Designing a minibinder against an actinomycete N-acetyltransferase

The target is a GCN5-related N-acetyltransferase from Actinomycetes: MTIEVHPVDASRWADLEELFGGSGGYDGCWCMFWRLPNKELNANGPEANRQALHDLVHTGAQVGLVAYVGGAPAGWCSTGPRPGYARIERTKALKPDDPTDPRIWSIPCFYVGKEHRGRGVARALLDAAVARAAEAGATMLEGYPVANPKGAGAALSTGTVDLFTAAGFTVGGDQPASGRRVVTRRAL
The starting minibinder, which is the first reference: RRRRYLFFLFFEALNLKGGDITKREARELAKEFFGDSYSEEDREEFKAALKKEFGDEWSPEFFEEIFE

The predicted pose of the binder on its target:
């Protein structure tokens, strides 16, 4: 099985739409949770979020990668310079020392299509995100996985600690007993 | 649906608080997404979702303090 991963640009927007389908990824989020404040997300809704991500992709900004299995869109990860993820700076548990440093990249969100789960797609996306960040001159990549996943809830959107540590990331601080998110980092 | 959308956003935000979310913080967050109005059916859906998301850290008393 060959997994190909590519940056999402205007030419691949239709593929991302196909992957997210009518659900818009996680219940219509279109991964905008990480980029918008709560008030704006509440005012939006799935279609406004779709349009916002579409417009961002069409500026040429680094927003994420899409994975293909047998030519079909199979997965997505949001990744790019950490300052573009306003949620991170405003979250006390995640707040960085250098919030404006564009050489620090984040990968805060994964989405794998239901029929492609358990086949290494998330790992392929993470490996590609590491490579892409390094190629772009980033010095660090951060992820925010759950420590102890206990179900399929919203917490799984950020990946698991096992996924990240298998990919060479180091956990910052003590790992909590619950499924709460932790910061993981990999120097590039 | 908008209800599922708001639940997802609320739970993502709640999960970002880390280990020591206060009851006041959780209540303020719930008001940010849901205000003060929701049905009894919504309350049961909230309880089920919170229990699934928080496991052993969740209690019925925790829910009542958020949504009254």
């Amino acid at each position: 099985m060959t997994i190909e991963v590519h940056p999402v640009d205007a030419s691949r927007w239709a593929d991302l739409e196909e992957l997210f389908g009518g659900s818009g990824g996680y219940d219509g989020c279109w991964c905008m949770f990480w980029r918008l404040p709560n008030k704006e997300l509440n005012a939006n809704g799935p279609e406004a979020n779709r349009q916002a991500l579409h417009d961002l992709v069409h500026t040429g900004a680094q927003v994420g990668l899409v994975a293909y299995v047998g030519g079909a869109p199979a997965g997505w990860c949001s990744t790019g310079p950490r300052p573009g993820y306003a949620r991170i700076e405003r979250t006390k548990a995640l707040k960085p020392d250098d919030p404006t440093d564009p050489r620090i990249w984040s990968i805060p969100c994964f989405y794998v299509g239901k029929e492609h789960r358990g086949r290494g797609v998330a790992r392929a996306l993470l490996d590609a995100a590491v490579a892409r960040a390094a190629e772009a001159g980033a010095t660090m990549l951060e992820g925010y996985p759950v420590a102890n996943p206990k179900g399929a809830g919203a917490a799984l959107s950020t990946g698991t600690v096992d996924l990240f540590t298998a990919a060479g990331f180091t956990v910052g601080g003590d790992q909590p007993a619950s499924g709460r998110r932790v910061v993981t980092r990999r120097a590039l | 649906r908008r209800r599922r959308y708001l639940f997802f956003l609320f739970f993502e935000a709640l999960n970002l608080k880390g280990g020591d979310i206060t009851k006041r913080e959780a209540r303020e967050l719930a008001k940010e997404f849901f205000g003060d109005s929701y049905s009894e059916e919504d309350r049961e859906e909230f309880k089920a979702a919170l229990k699934k998301e928080f496991g052993d850290e969740w209690s019925p008393e925790f829910f009542e303090e958020i949504f009254e």
All structures and binding effects given here are computed from predicted models; none has been measured.

1. What happens when helix 1 of the binder takes F11I and E12M together? In the reference, binder Phe11 only grazes target Ala154. Binder Glu12 packs on target Phe33 and Ala154, hydrogen-bonds to Ser157 and forms a salt bridge with Arg181.

Prediction: the variant is a better predicted binder and becomes the reference. Ile11 now packs on Ala154, and Met12 covers target Phe33, Trp34 and Ala154, giving up both polar contacts of Glu12. Elsewhere, binder Arg4 gains a salt bridge with target Asp27. A nonpolar side chain probably suits the Phe33 and Trp34 surface, though the two substitutions are not separated.

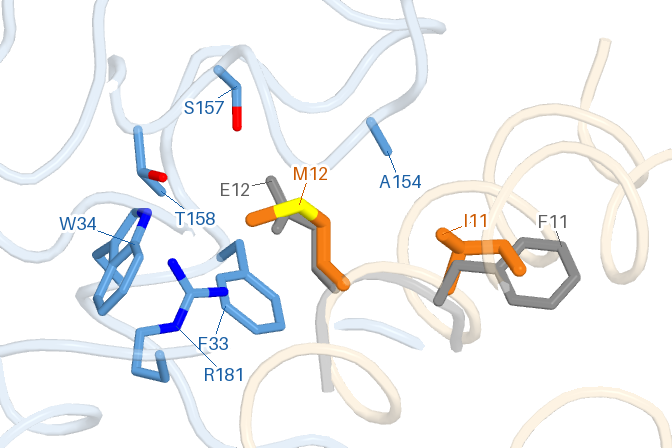
Substitutions F11I and E12M near target Phe33, Trp34, Ala154, Ser157, Thr158 and Arg181, with the old side chains gray, the new ones orange and the target's residues blue. Throughout, dashed lines are the polar contacts of just the one model drawn; a bond that most other predictions lack is treated as absent in the text.

2. Can two large side chains be cut back to alanine, with L16A in helix 1 and F33A in helix 2? Binder Leu16 packs on target Phe33, Trp34, Arg87, Thr91 and Arg181. Binder Phe33 packs on target Asn38.

Prediction: computed binding goes down, and the reference stays. Ala16 keeps only target Phe33, and Ala33 does little more than brush Asn42. Binder Tyr5 and Arg2 pick up contacts with Asn44, but other contacts of theirs are lost. The likely reason is that alanine is too small to cover the same surface.

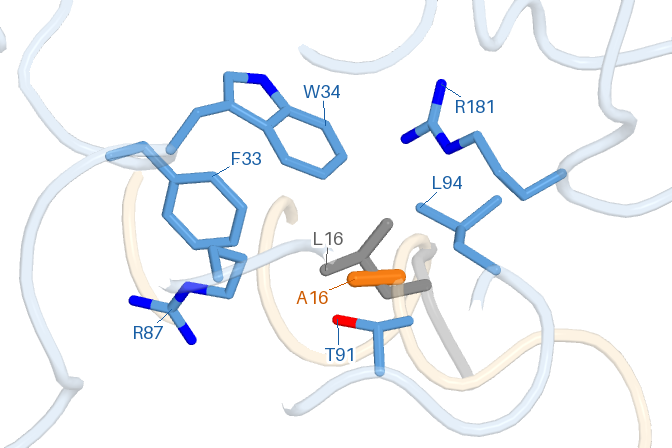
Substitution L16A near target Phe33, Trp34, Arg87, Thr91, Leu94 and Arg181.

3. How does the interface respond to A13N, L16N, G19P and D42E? Binder Ala13 lightly touches target Phe33, and Leu16 has the broad packing just described. In the loop after helix 1, the backbone of Gly19 hydrogen-bonds to target Ser178. Asp42, in helix 3, has no steady target contact.

Prediction: the modelled interface improves, and this variant is the new reference. Asn13 packs on target Phe33 and hydrogen-bonds to Asn38 and Arg87. Asn16 packs on Phe33 and Thr91 and hydrogen-bonds to Thr91 and Arg181. Pro19 packs on Ser178 and Arg180, while Glu42 still touches nothing steadily. Polar asparagines plausibly suit the polar target residues here, but four substitutions share the result.

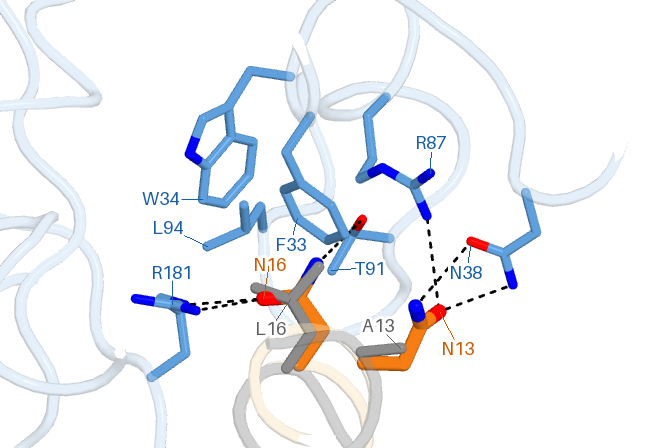
Substitutions A13N and L16N near target Phe33, Trp34, Asn38, Arg87, Thr91, Leu94 and Arg181.

4. What if helix 1 takes M12Q, N13A and N16L, with K23P in helix 2? Met12 packs on target Phe33, Trp34 and Ala154. Asn13 and Asn16 make the contacts listed in the previous variant, and Lys23 has no steady one.

Prediction: this is a poorer predicted binder, so the reference is unchanged. Gln12 packs on Phe33 and hydrogen-bonds to Ser157 and Arg181, but no longer covers Trp34 or Ala154. Ala13 keeps only Phe33. Leu16 regains its broad packing without any hydrogen bond, and Pro23 contacts nothing steadily. Losing polar partners at 13 and 16 may contribute, but the blame cannot be divided.

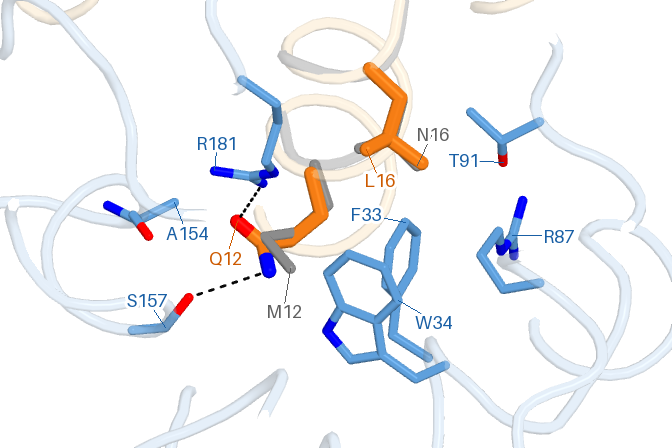
Substitutions N16L and M12Q near target Phe33, Trp34, Arg87, Thr91, Ala154, Ser157 and Arg181.

5. Does it matter if two acidic residues are removed from the binder's C-terminal part, by E41A and E57T? Glu41 has no steady target contact, whereas Glu57 forms a salt bridge with target Arg180.

Prediction: the pair is predicted to be advantageous, and the variant is carried forward as the reference. Ala41 still contacts nothing steadily, and Thr57 lies only at the edge of target Lys150. Neighboring Asp56 gains a salt bridge with Lys150, while Asn13 stops packing on Phe33. One salt bridge has replaced another, so the contacts do not clearly explain the gain.

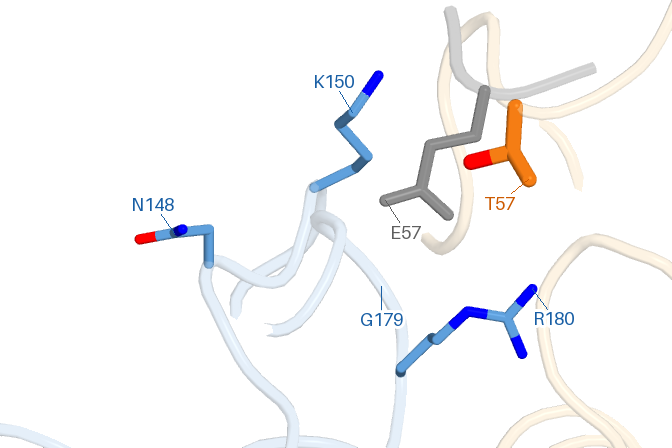
Substitution E57T near target Asn148, Lys150, Gly179 and Arg180.

6. Can helix 1 accept Y5S, M12Q, N15D and N16Q at once? Binder Tyr5 packs on target Asp27, Gly28, Cys29, Leu41, Gly45 and Pro46, and hydrogen-bonds to Asn49 and the backbone of Leu41. Met12 covers Phe33, Trp34 and Ala154. Asn15 packs on Val146 and Ala155, and Asn16 packs on Phe33 and Thr91 with hydrogen bonds to Thr91 and Arg181.

Prediction: the combination is predicted to be severely damaging, and the reference remains. The model does not settle on a reliable placement for the binder, so no new contacts can be described. Serine is much smaller than tyrosine and cannot fill the same space, which may be part of the cause.

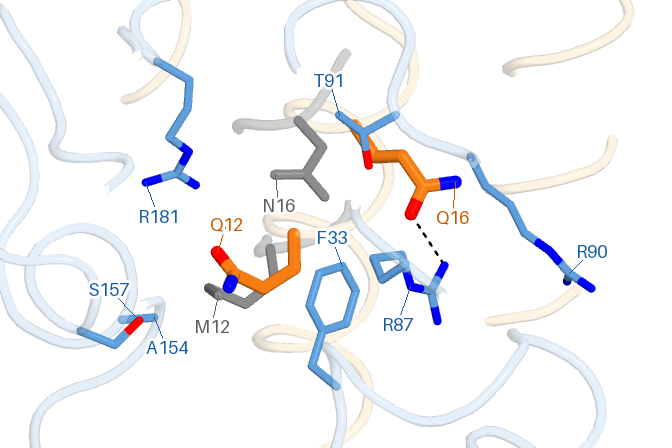
Substitutions N16Q and M12Q near target Phe33, Arg87, Arg90, Thr91, Ala154, Ser157 and Arg181.

7. What do R4K in helix 1 and E53T in helix 3 do? Binder Arg4 packs on target Asp27. Glu53 packs on Gly153, its side chain hydrogen-bonds to the backbone of Ala154 and Ala155, and its own backbone pairs with that of Gly151.

Prediction: computed binding falls, and the reference holds. Lys4 still packs on Asp27. Thr53 keeps only a backbone-to-backbone hydrogen bond, now with Ala152. Since the contact at position 4 is unchanged, the loss more likely comes from threonine being shorter and uncharged, though the pair was not split.

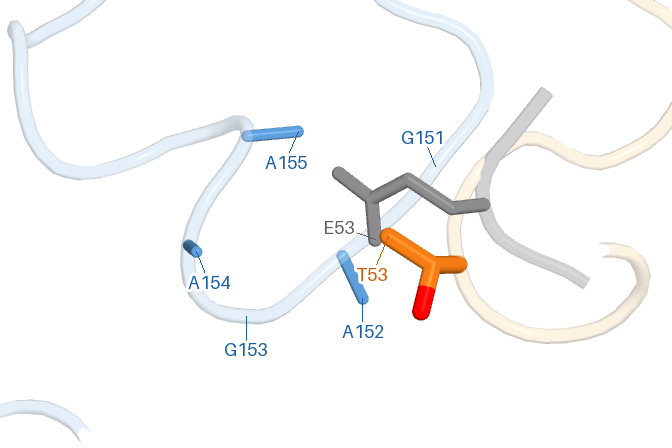
Substitution E53T near target Gly151, Ala152, Gly153, Ala154 and Ala155.

8. Would an aromatic residue serve at position 12, tried as M12Y with G55E in the loop after helix 3? Met12 packs on target Phe33, Trp34 and Ala154, and Gly55 sits just within reach of Lys150.

Prediction: the modelled interface deteriorates sharply, leaving the reference in place. Tyr12 packs on Phe33, Ala154 and Ser157 and hydrogen-bonds to Ser157, but leaves Trp34. Glu55 has no steady contact. Binder Phe8 and Asp56 gain packing on Asp27 and Lys150, while Ile11 loses Ala154 and Asn15 loses Val146. Tyrosine's bulk may disturb its neighbors in the helix.

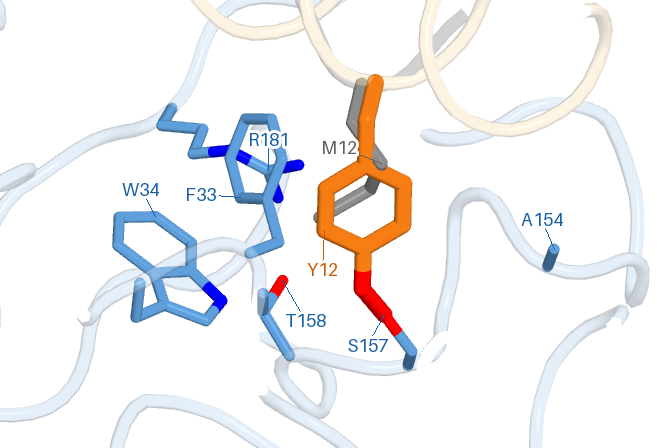
Substitution M12Y near target Phe33, Trp34, Ala154, Ser157, Thr158 and Arg181.

9. Can a larger aromatic residue replace the tyrosine, in Y5W, alongside F54M in helix 3? Tyr5 has the packing and hydrogen bonds described in variant 6. Phe54 makes only marginal contact with target Lys150.

Prediction: this is a much poorer predicted binder, and the reference does not change. Trp5 packs on Gly28, Cys29, Leu41 and Asn49 and still hydrogen-bonds to the backbone of Leu41. It loses the hydrogen bond to Asn49 and the packing on Asp27, Gly45 and Pro46. Met54 stays marginal, and Asp56 drops its salt bridge with Lys150. Tryptophan's different size and shape probably fit this pocket less well.

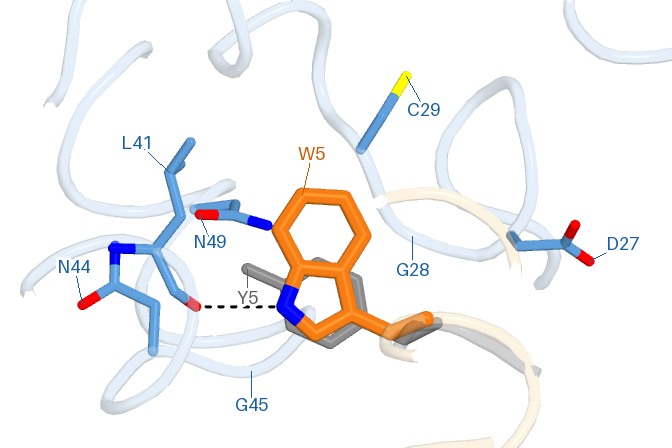
Substitution Y5W near target Asp27, Gly28, Cys29, Leu41, Asn44, Gly45 and Asn49.

10. What if one acidic side chain is added and another removed, by N15D and D56T? Asn15 packs on target Val146 and Ala155. Asp56, in the loop after helix 3, forms a salt bridge with Lys150.

Prediction: computed binding is essentially level, so the reference is kept. Asp15 packs on Arg180 and forms a salt bridge with it, while Thr56 has no steady contact. Phe8 and Glu53 gain contacts, but Asn16 loses its packing on Phe33 and its hydrogen bond to Thr91, and Pro19 loses Arg180. A salt bridge gained at 15 may offset the one lost at 56.

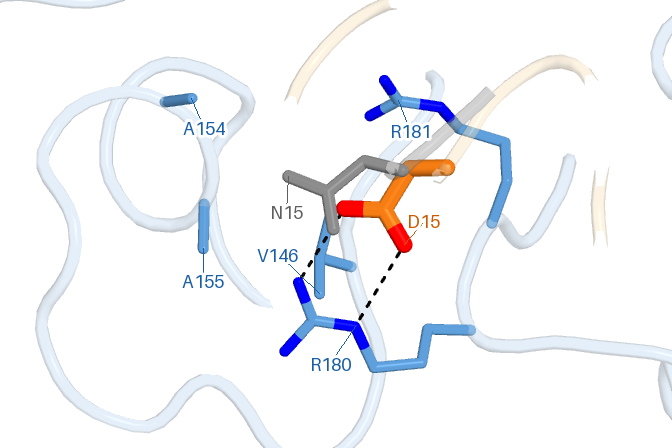
Substitution N15D near target Val146, Ala154, Ala155, Arg180 and Arg181.

11. How does the design fare with R2F, F8Y, P19S and D56L? Binder Arg2 hydrogen-bonds to the side chain and backbone of target Asn42. Phe8 packs on Tyr26, Cys29 and Ala154, Pro19 on Arg180, and Asp56 pairs with Lys150.

Prediction: a steep drop in computed binding, with the reference retained. Again the binder has no trustworthy modelled position, so its contacts cannot be read. Two of the substitutions replace charged side chains with nonpolar ones, which could remove the polar contacts of Arg2 and Asp56. The share of each change is unknown.

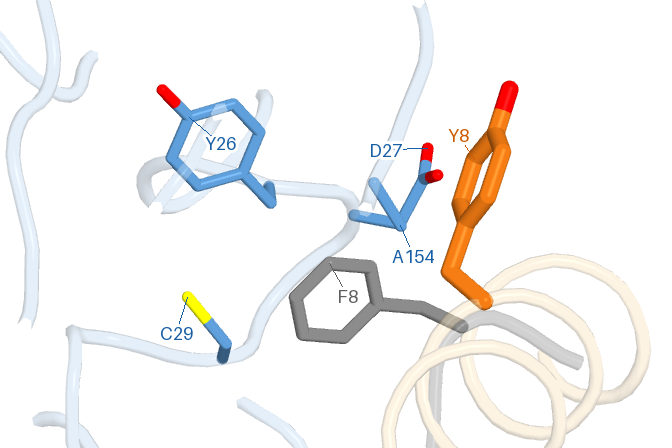
Substitution F8Y, laid onto the earlier design's pose, near target Tyr26, Asp27, Cys29 and Ala154.

12. Is the hydroxyl of Tyr5 needed? Y5F removes it, but arrives with N16Q, E53Q and F54L. Tyr5, Asn16 and Glu53 make the contacts already described, and Phe54 is marginal.

Prediction: the set is predicted to be highly damaging, and the reference stands. Phe5 keeps most of the packing but neither hydrogen bond. Gln16 holds only Thr91, losing Phe33 and Arg181. Gln53 merely packs on Ala152, and Leu54 is marginal at Ala155. Elsewhere, Met12 leaves Trp34 and Asn13 loses Arg87. The missing hydrogen bonds at 5 are a plausible factor, but positions 16 and 53 also lose contacts.

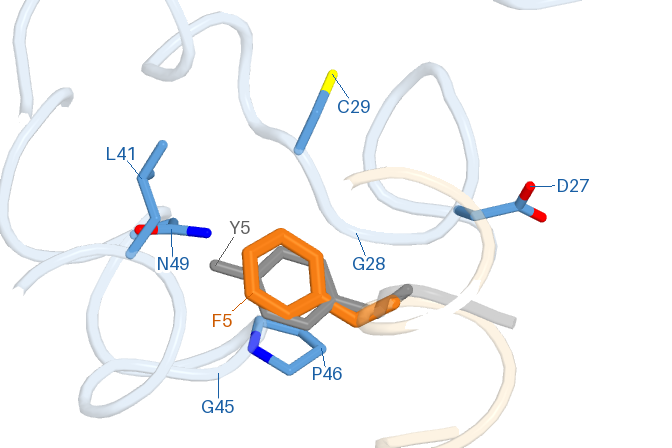
Substitution Y5F near target Asp27, Gly28, Cys29, Leu41, Gly45, Pro46 and Asn49.

13. Can position 8 become more polar, with F8H joined by R3K, R24K and G55K? Phe8 packs on target Tyr26, Cys29 and Ala154. Arg3 and Arg24 have no steady contact, and Gly55 only skims Lys150.

Prediction: the variant is a poorer predicted binder, so the reference carries on. His8 keeps Tyr26 and Ala154 but loses Cys29. The three lysines make no steady contact. Histidine is more polar than phenylalanine and probably suits this patch less well, although the added lysine at 55 could also matter near a positively charged target residue.

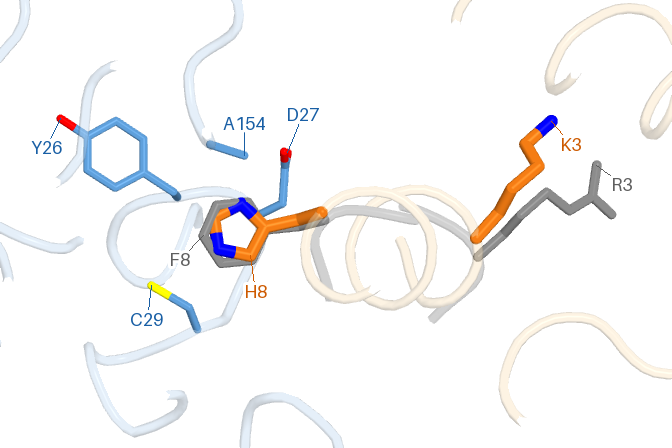
Substitutions F8H and R3K near target Tyr26, Asp27, Cys29 and Ala154.

14. What follows from R2E and M12L in helix 1 with E32R and F33I in helix 2? Arg2 hydrogen-bonds to target Asn42, and Met12 covers Phe33, Trp34 and Ala154. The backbone of Glu32 hydrogen-bonds to Asn42, and binder Phe33 packs on Asn38 and Asn42.

Prediction: the modelled interface becomes far weaker, and the reference is not replaced. Glu2 has no steady contact, Leu12 loses Trp34, and Ile33 barely reaches Asn42. Arg32 keeps its backbone hydrogen bond, but Leu6 no longer packs on Asn42. Much of the contact around Asn42 is gone, probably because the new side chains at 2 and 33 do not replace what the old ones offered.

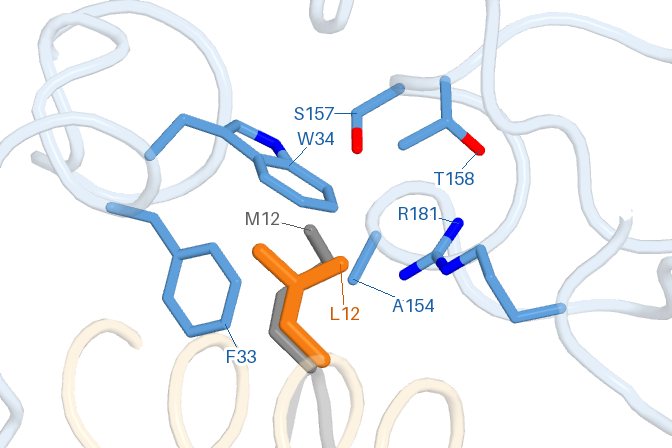
Substitution M12L near target Phe33, Trp34, Ala154, Ser157, Thr158 and Arg181.

15. Could new charges and aromatics help, through F8R, N15D, D20W and D56W? Phe8 packs on target Tyr26, Cys29 and Ala154, and Asn15 on Val146 and Ala155. Asp20 and Asp56 form salt bridges with Arg180 and Lys150.

Prediction: computed binding goes down by a large margin, and the reference is unchanged. Arg8 packs on Tyr26 and Asp27 and forms a salt bridge with Asp27, and Asp15 forms salt bridges with Arg180 and Arg181. Trp20 has no steady contact, and Trp56 scarcely meets Asn148. Arg2, Ile11 and Met12 each lose a contact. The new salt bridges apparently do not make up for the lost packing and the two lost acids.

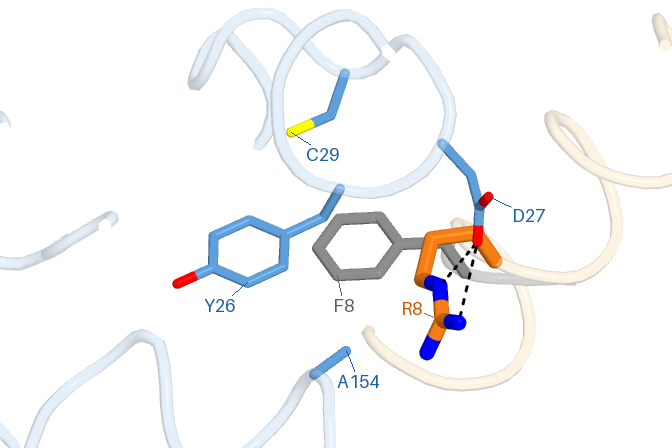
Substitution F8R near target Tyr26, Asp27, Cys29 and Ala154.

The overall best is the variant from paragraph 5, a far better predicted binder than the starting design. It carries F11I, E12M, A13N, L16N, G19P, E41A, D42E and E57T: RRRRYLFFLFIMNLNNKGPDITKREARELAKEFFGDSYSEAEREEFKAALKKEFGDTWSPEFFEEIFE

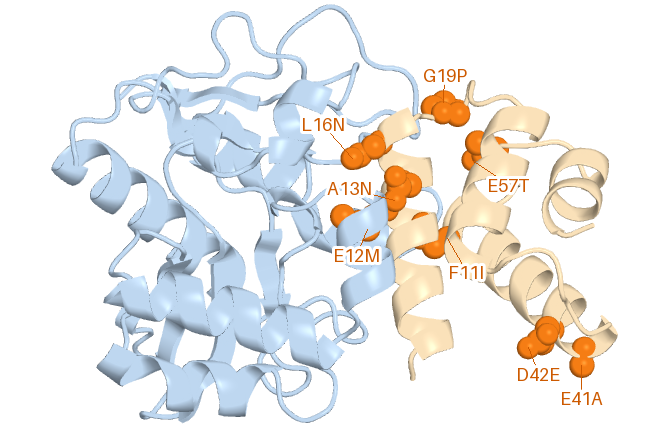
The whole final complex, with the target pale blue, the binder pale orange, and the side chains that differ from the start shown as orange spheres.

What does this target want from a binder? The predictions favor a first helix that carries most of the interface. Position 5 calls for tyrosine, which combines packing with hydrogen bonds; serine, tryptophan and phenylalanine all appear in much poorer variants. Position 8 calls for phenylalanine against Tyr26, Cys29 and Ala154, and tyrosine, histidine and arginine there all accompany losses. Position 12 favors methionine, which reaches Phe33, Trp34 and Ala154; glutamine, tyrosine and leucine do not hold all three in any readable model.

Asparagine at 13 and 16 offers hydrogen bonds to Asn38, Arg87, Thr91 and Arg181. Position 15 seems more flexible, since aspartate there, paired with D56T, leaves computed binding about level. Arginine at 2 and phenylalanine at binder position 33 serve the Asn42 area, and glutamate at 53 suits the exposed backbone around Ala154 and Ala155. Acids at 20 and 56 can pair with Arg180 and Lys150, although the one at 56 may be dispensable when position 15 is also acidic.

The predictions advise against shrinking the large contact residues, or trading the packing at position 8 for charge. Every variant combines substitutions, so these preferences are leads to test one at a time, not settled rules.